# Fitting a minibinder to ribosomal protein uS5

How do you cover a greasy surface when charged side chains run right through it? This site on uS5, a protein of the bacterial small ribosomal subunit, mixes the two along a helical stretch and its neighboring loops. A binder must shield hydrocarbon from water without stranding the charges.

Target sequence: MAQEQGQGQGGGRDQGRGGNRDNRDGGNRGGRDGQRRDGGNDNQRDDNLQDRVVNIARVAKVVKGGRRFSFSALVVVGDGKDMVGFGLGKANEVPDAIRKGGEQAKKDMIKVRKVGNTIPYEVVGRYGSAKVLMYPAKQGKGIIAGGAVRIIAELAGIHDIVCKVHGTRNHQNVVRAVIDGLKQLESIEDYARNLGKEAVDVLQSRH

Starting binder: MSKKLRRLYRRFLKDKKKGIATPEFALELLKEMAKELDKYYEMYKENGTEEEIKRIKELRDMFKKLVNQ

The binder had three helices and 69 residues, so every residue below numbered above 100 belongs to the target. Each step mutated the best design so far, called the reference. All structures and binding outcomes here were computed, not measured.

## 1. A26P+Y44A

For binding the target, A26P+Y44A was predicted to be detrimental. In binder helix 2, Ala26 had nestled against Ala199, Val202 and Leu203, whereas proline held no steady contact. Tyr44 had touched Val115 and Ile188 and hydrogen-bonded to Glu189, but alanine only grazed Val115. Either loss could have mattered, as could proline's tendency to disturb helices. The starting design remained the reference.

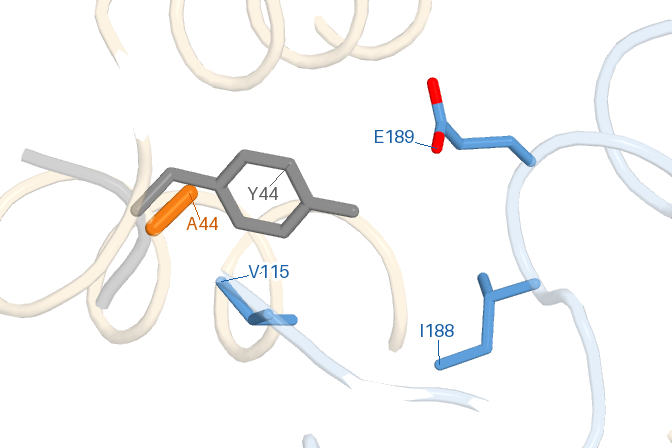
Y44A beside target Val115, Ile188 and Glu189, with the old side chain gray, the new one orange and target residues blue. The close-ups each come from a single predicted structure, whose polar contacts are dashed; the text follows the consensus of the predictions, so the two can differ.

## 2. R6K+I56K

Benchmarked against the reference, R6K+I56K ranked lower for predicted binding and was dropped. Lys6 in helix 1 preserved arginine's salt bridge to Glu186. In helix 3, Lys56 turned isoleucine's glancing contacts with Ile188 and Glu189 into packing, plus a salt bridge to Glu189. However, binder Tyr44 lost its hydrogen bond to that glutamate and Arg55 stopped packing against it, so lysine may have crowded existing partners.

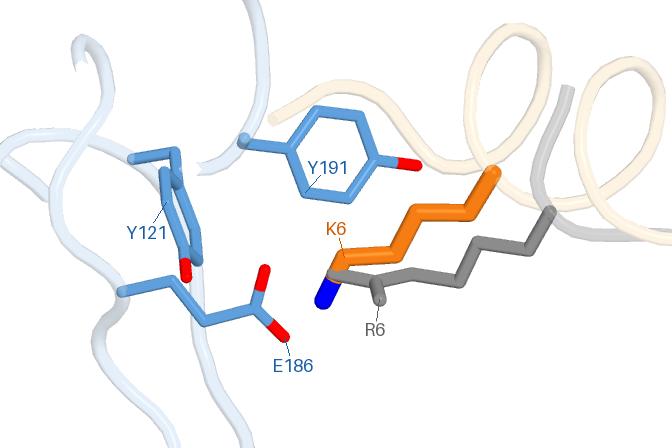
R6K near target Tyr121, Glu186 and Tyr191.

## 3. F12N+L13M

The F12N+L13M variant probably bound worse, according to the prediction, and was discarded. Phe12 in helix 1 had covered Glu198, Ala199 and Val202, while asparagine offered just a hydrogen bond to Glu198. Met13 barely reached that glutamate, where leucine had rested. A polar contact was apparently poor compensation for the lost packing.

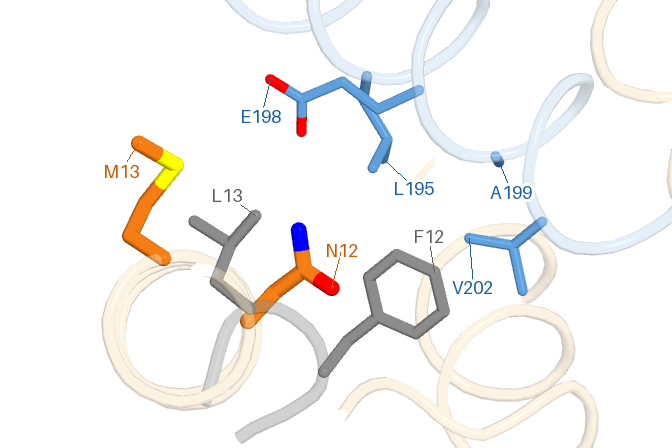
F12N+L13M with target Leu195, Glu198, Ala199 and Val202.

## 4. E32Q+L59V

The modelled interface of E32Q+L59V was likely better than the reference's, and both mutations were carried forward. Position 32 in helix 2 had no lasting target contact before or after, and Val59 in helix 3 touched Glu189 and Arg193 as leucine had. These contacts did not explain the gain. Shifts elsewhere may have contributed: binder Met1 reached Tyr121, and Asn47 hydrogen-bonded to the backbone of Gln139.

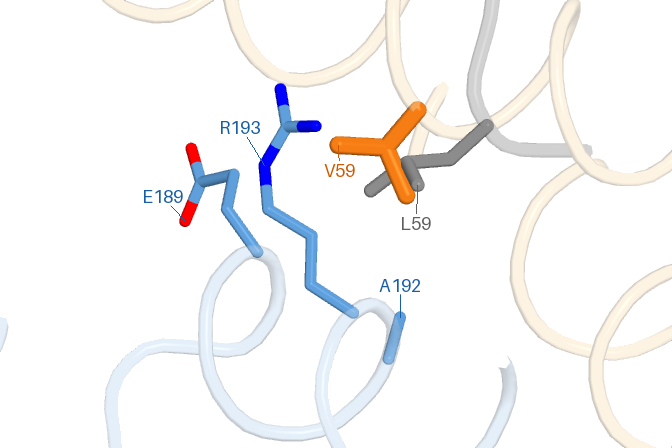
L59V alongside target Glu189, Ala192 and Arg193.

## 5. A26E+R55M

As far as predicted binding went, A26E+R55M was severely detrimental and was rejected. The variant could not be placed confidently on the target, leaving its contacts unknown. Glutamate plausibly brought bulk and charge to Ala26's nonpolar patch, while methionine could not reproduce the salt bridge from Arg55 in helix 3 to Glu189.

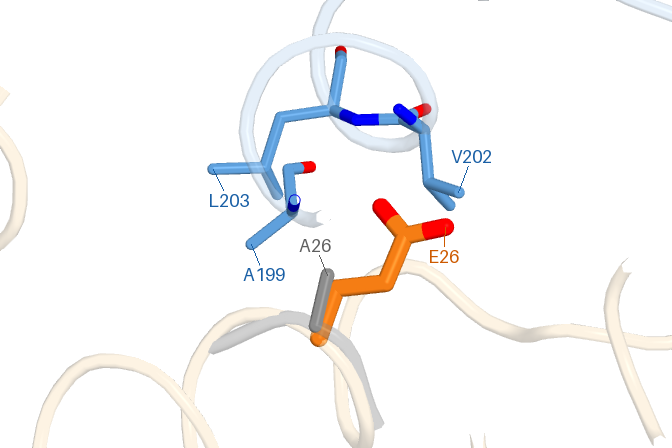
A26E laid onto the earlier design's pose, with target Ala199, Val202 and Leu203.

## 6. L29K+L30A

Against the reference, L29K+L30A ranked far lower for computed binding and was not kept. These helix 2 leucines had touched Leu195 and Ala199, respectively, and neither replacement maintained a target contact. Binder Met1 also lost its hold on Tyr121, Ile188 and Tyr191. Charging one position while shortening the next probably disrupted the helix's hydrophobic face.

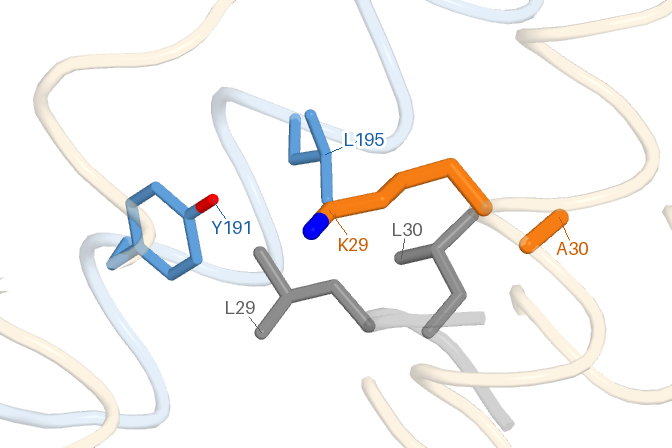
L29K+L30A near target Tyr191 and Leu195, with the old binder laid onto the new pose.

## 7. M43F+E52Q

The M43F+E52Q variant was expected to bind better and became the reference. In helix 2, Phe43 retained methionine's contacts with Val115 and Pro120 and added Pro136. In helix 3, Gln52 kept glutamate's packing on Val115 and hydrogen bond to the Gly116 backbone, adding another to the Lys114 backbone. Either could have helped: aromatic rings fit well against prolines, and an amide can donate hydrogen bonds as well as accept them.

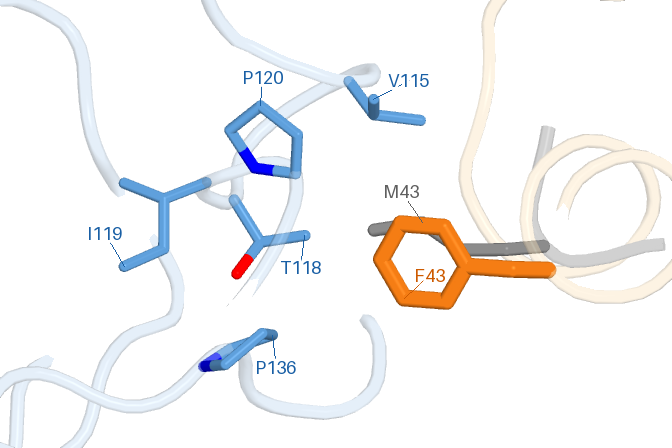
M43F among target Val115, Thr118, Ile119, Pro120 and Pro136.

## 8. K16N+N47S

For predicted binding, K16N+N47S was neutral, so the reference stayed. Lys16 in helix 1 had formed salt bridges to Glu198 and Asp201 and touched Val202; asparagine simply hydrogen-bonded to Glu198. Ser47 in helix 2 lost asparagine's bond to the Gln139 backbone and only brushed the loop from Val115 to Thr118. Competition from water may have made those polar links worth little.

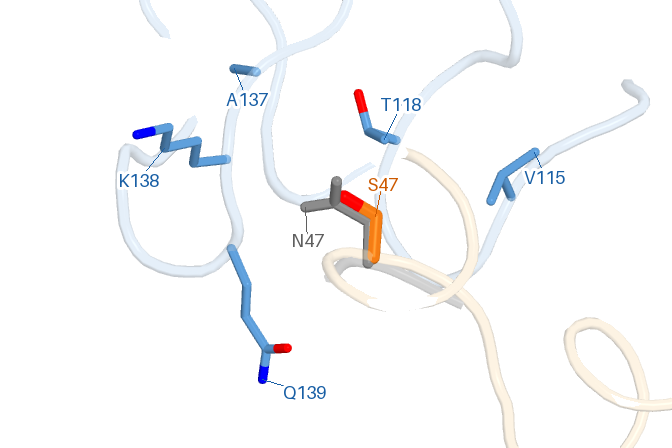
N47S with target Val115, Thr118, Ala137, Lys138 and Gln139.

## 9. K16R+F43I

Compared with the reference, K16R+F43I ranked far lower for modelled binding and was set aside. Arg16 preserved lysine's contacts and added a hydrogen bond to the Glu198 backbone. Ile43, however, lost Pro136 and scarcely touched Val115 and Pro120. The missing ring seemed the likelier cause, since isoleucine has less reach, although neither mutation was tested alone.

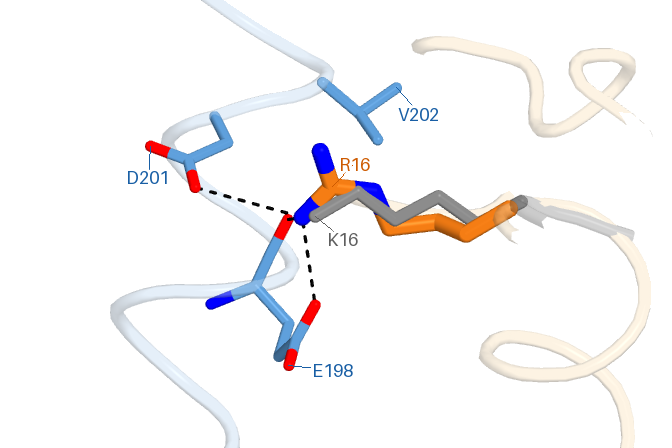
K16R near target Glu198, Asp201 and Val202, with the old binder laid onto the new pose.

## 10. F12Y+Y44F

The F12Y+Y44F variant was predicted to bind about equally, leaving the reference in place. Tyr12 kept phenylalanine's packing and added a hydrogen bond to the Glu198 backbone. Phe44 still met Val115 and Ile188 but lost tyrosine's packing and hydrogen bond with Glu189. Either the rings mattered more than their hydroxyls, or a gain and a loss cancelled.

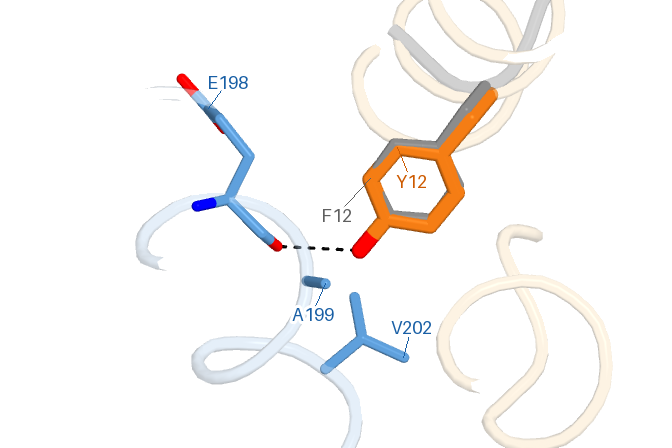
F12Y beside target Glu198, Ala199 and Val202.

## 11. A21R+Y44F

The computed interface of A21R+Y44F was likely on a par with the reference's, and the pair was not adopted. In a binder loop, Arg21 kept alanine's contact with Val202 and added hydrogen bonds to Ser205 and the Asp201 backbone. Phe44 retained tyrosine's packing without its hydrogen bond. This second tie suggested that the hydroxyl was dispensable, though compensation remained possible.

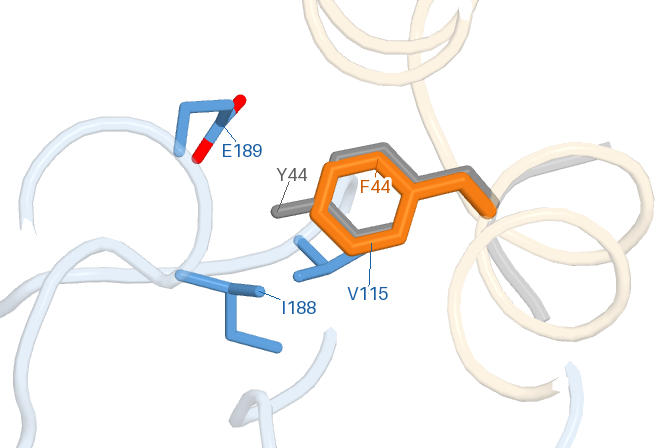
Y44F with target Val115, Ile188 and Glu189.

## 12. F12I+N47L

In terms of expected binding, F12I+N47L was detrimental, and the reference held. Ile12 touched Ala199 and Val202 but no longer Glu198. Leu47 exchanged the bond to the Gln139 backbone for packing on Lys138 and Gln139. Since that bond had been lost without evident cost in step 8, the missing ring or a greasy leucine among polar neighbors seemed more plausible explanations.

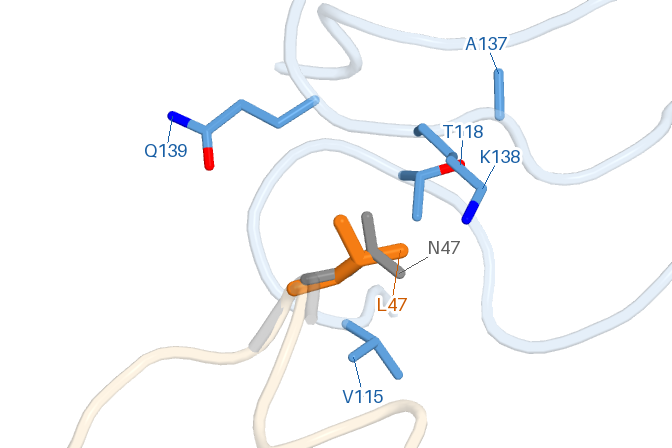
N47L among target Val115, Thr118, Ala137, Lys138 and Gln139.

## 13. A26F+L29I

Set against the reference, A26F+L29I ranked far lower for predicted binding and was dropped. Phe26 kept Ala199 and Val202, left Leu203 and spread onto Leu195 and Glu198. Meanwhile, binder Phe12 lost Glu198 and Ala199, and Leu13 lost Glu198. Ile29 only skimmed Leu195, where leucine had packed. The large ring may have won its contacts by displacing its neighbors.

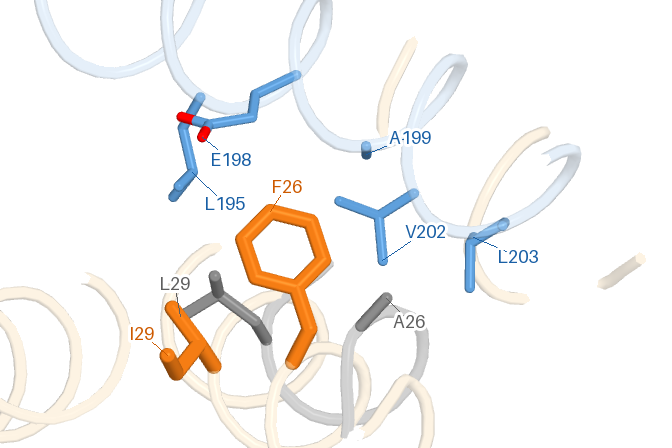
A26F+L29I with target Leu195, Glu198, Ala199, Val202 and Leu203.

## 14. Y9W+L30F

As modelled, Y9W+L30F probably bound about as well as the reference, which was retained. In helix 1, Trp9 kept Leu195 but traded Tyr191 and Glu198 for Ala199. Phe30 extended leucine's contact with Ala199 to Gly196 and Leu203. Binder Met1 and Phe12 both lost some packing, perhaps offsetting what the larger side chains added.

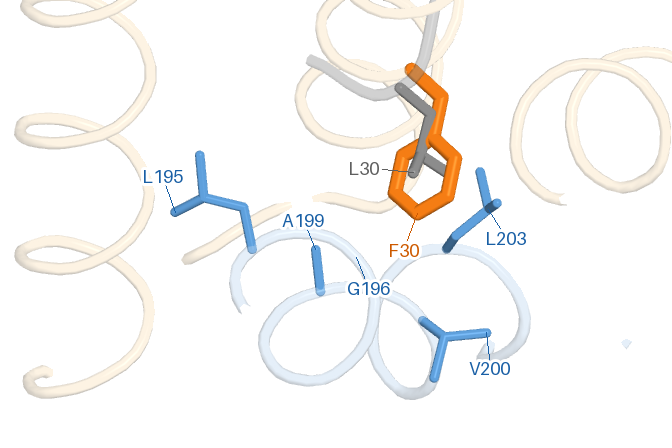
L30F near target Leu195, Gly196, Ala199, Val200 and Leu203.

## 15. T49D+Q52D

The predicted interface of T49D+Q52D was likely worse than the reference's, so neither mutation was kept. Binder loop position 49 barely met Gly116 with either residue. Asp52 preserved the bond to the Gly116 backbone but lost the Lys114 bond and Val115 packing. Aspartate's shorter reach and lack of a side-chain donor may explain the decline.

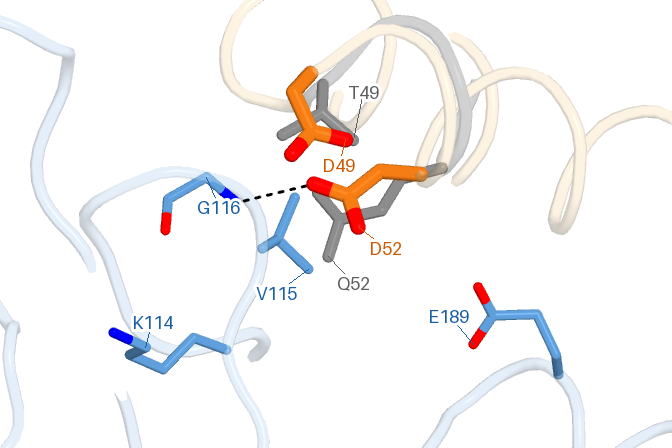
T49D+Q52D beside target Lys114, Val115, Gly116 and Glu189.

## The final design

The best design came from step 7 and carried E32Q+M43F+E52Q+L59V. It ranked far above the start for predicted binding, with a confidently modelled interface.

Final binder: MSKKLRRLYRRFLKDKKKGIATPEFALELLKQMAKELDKYYEFYKENGTEEQIKRIKEVRDMFKKLVNQ

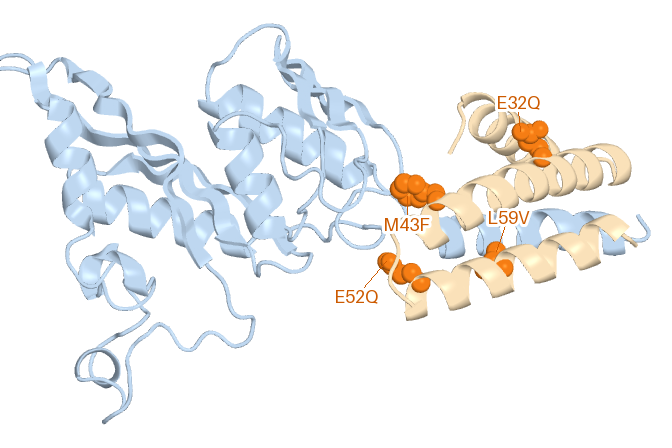
The final complex, with the target pale blue, the binder pale orange and side chains that differ from the start as orange spheres.

## What this target wants

The predictions favored a hydrophobic face against the target's helical stretch: an aromatic ring at binder position 12, a small alanine at 26, leucine at 29 and a sizeable nonpolar residue at 30. Against the target's loops, they favored phenylalanine at 43, tyrosine or phenylalanine at 44, and glutamine at 52 to reach the backbone. Binder Arg6, Lys16 and Arg55 paired with target acids, although the Lys16 bridges appeared replaceable.

Because mutations came in pairs, these individual preferences remain inferences. The predictions argued against proline, charge or bulk at 26, lysine at 56, aspartate at 52, eroding the packing at 29 and 30, and removing the rings at 12, 43 or 44. They favored keeping that close fit, and extra hydrogen bonds did not reliably improve on it.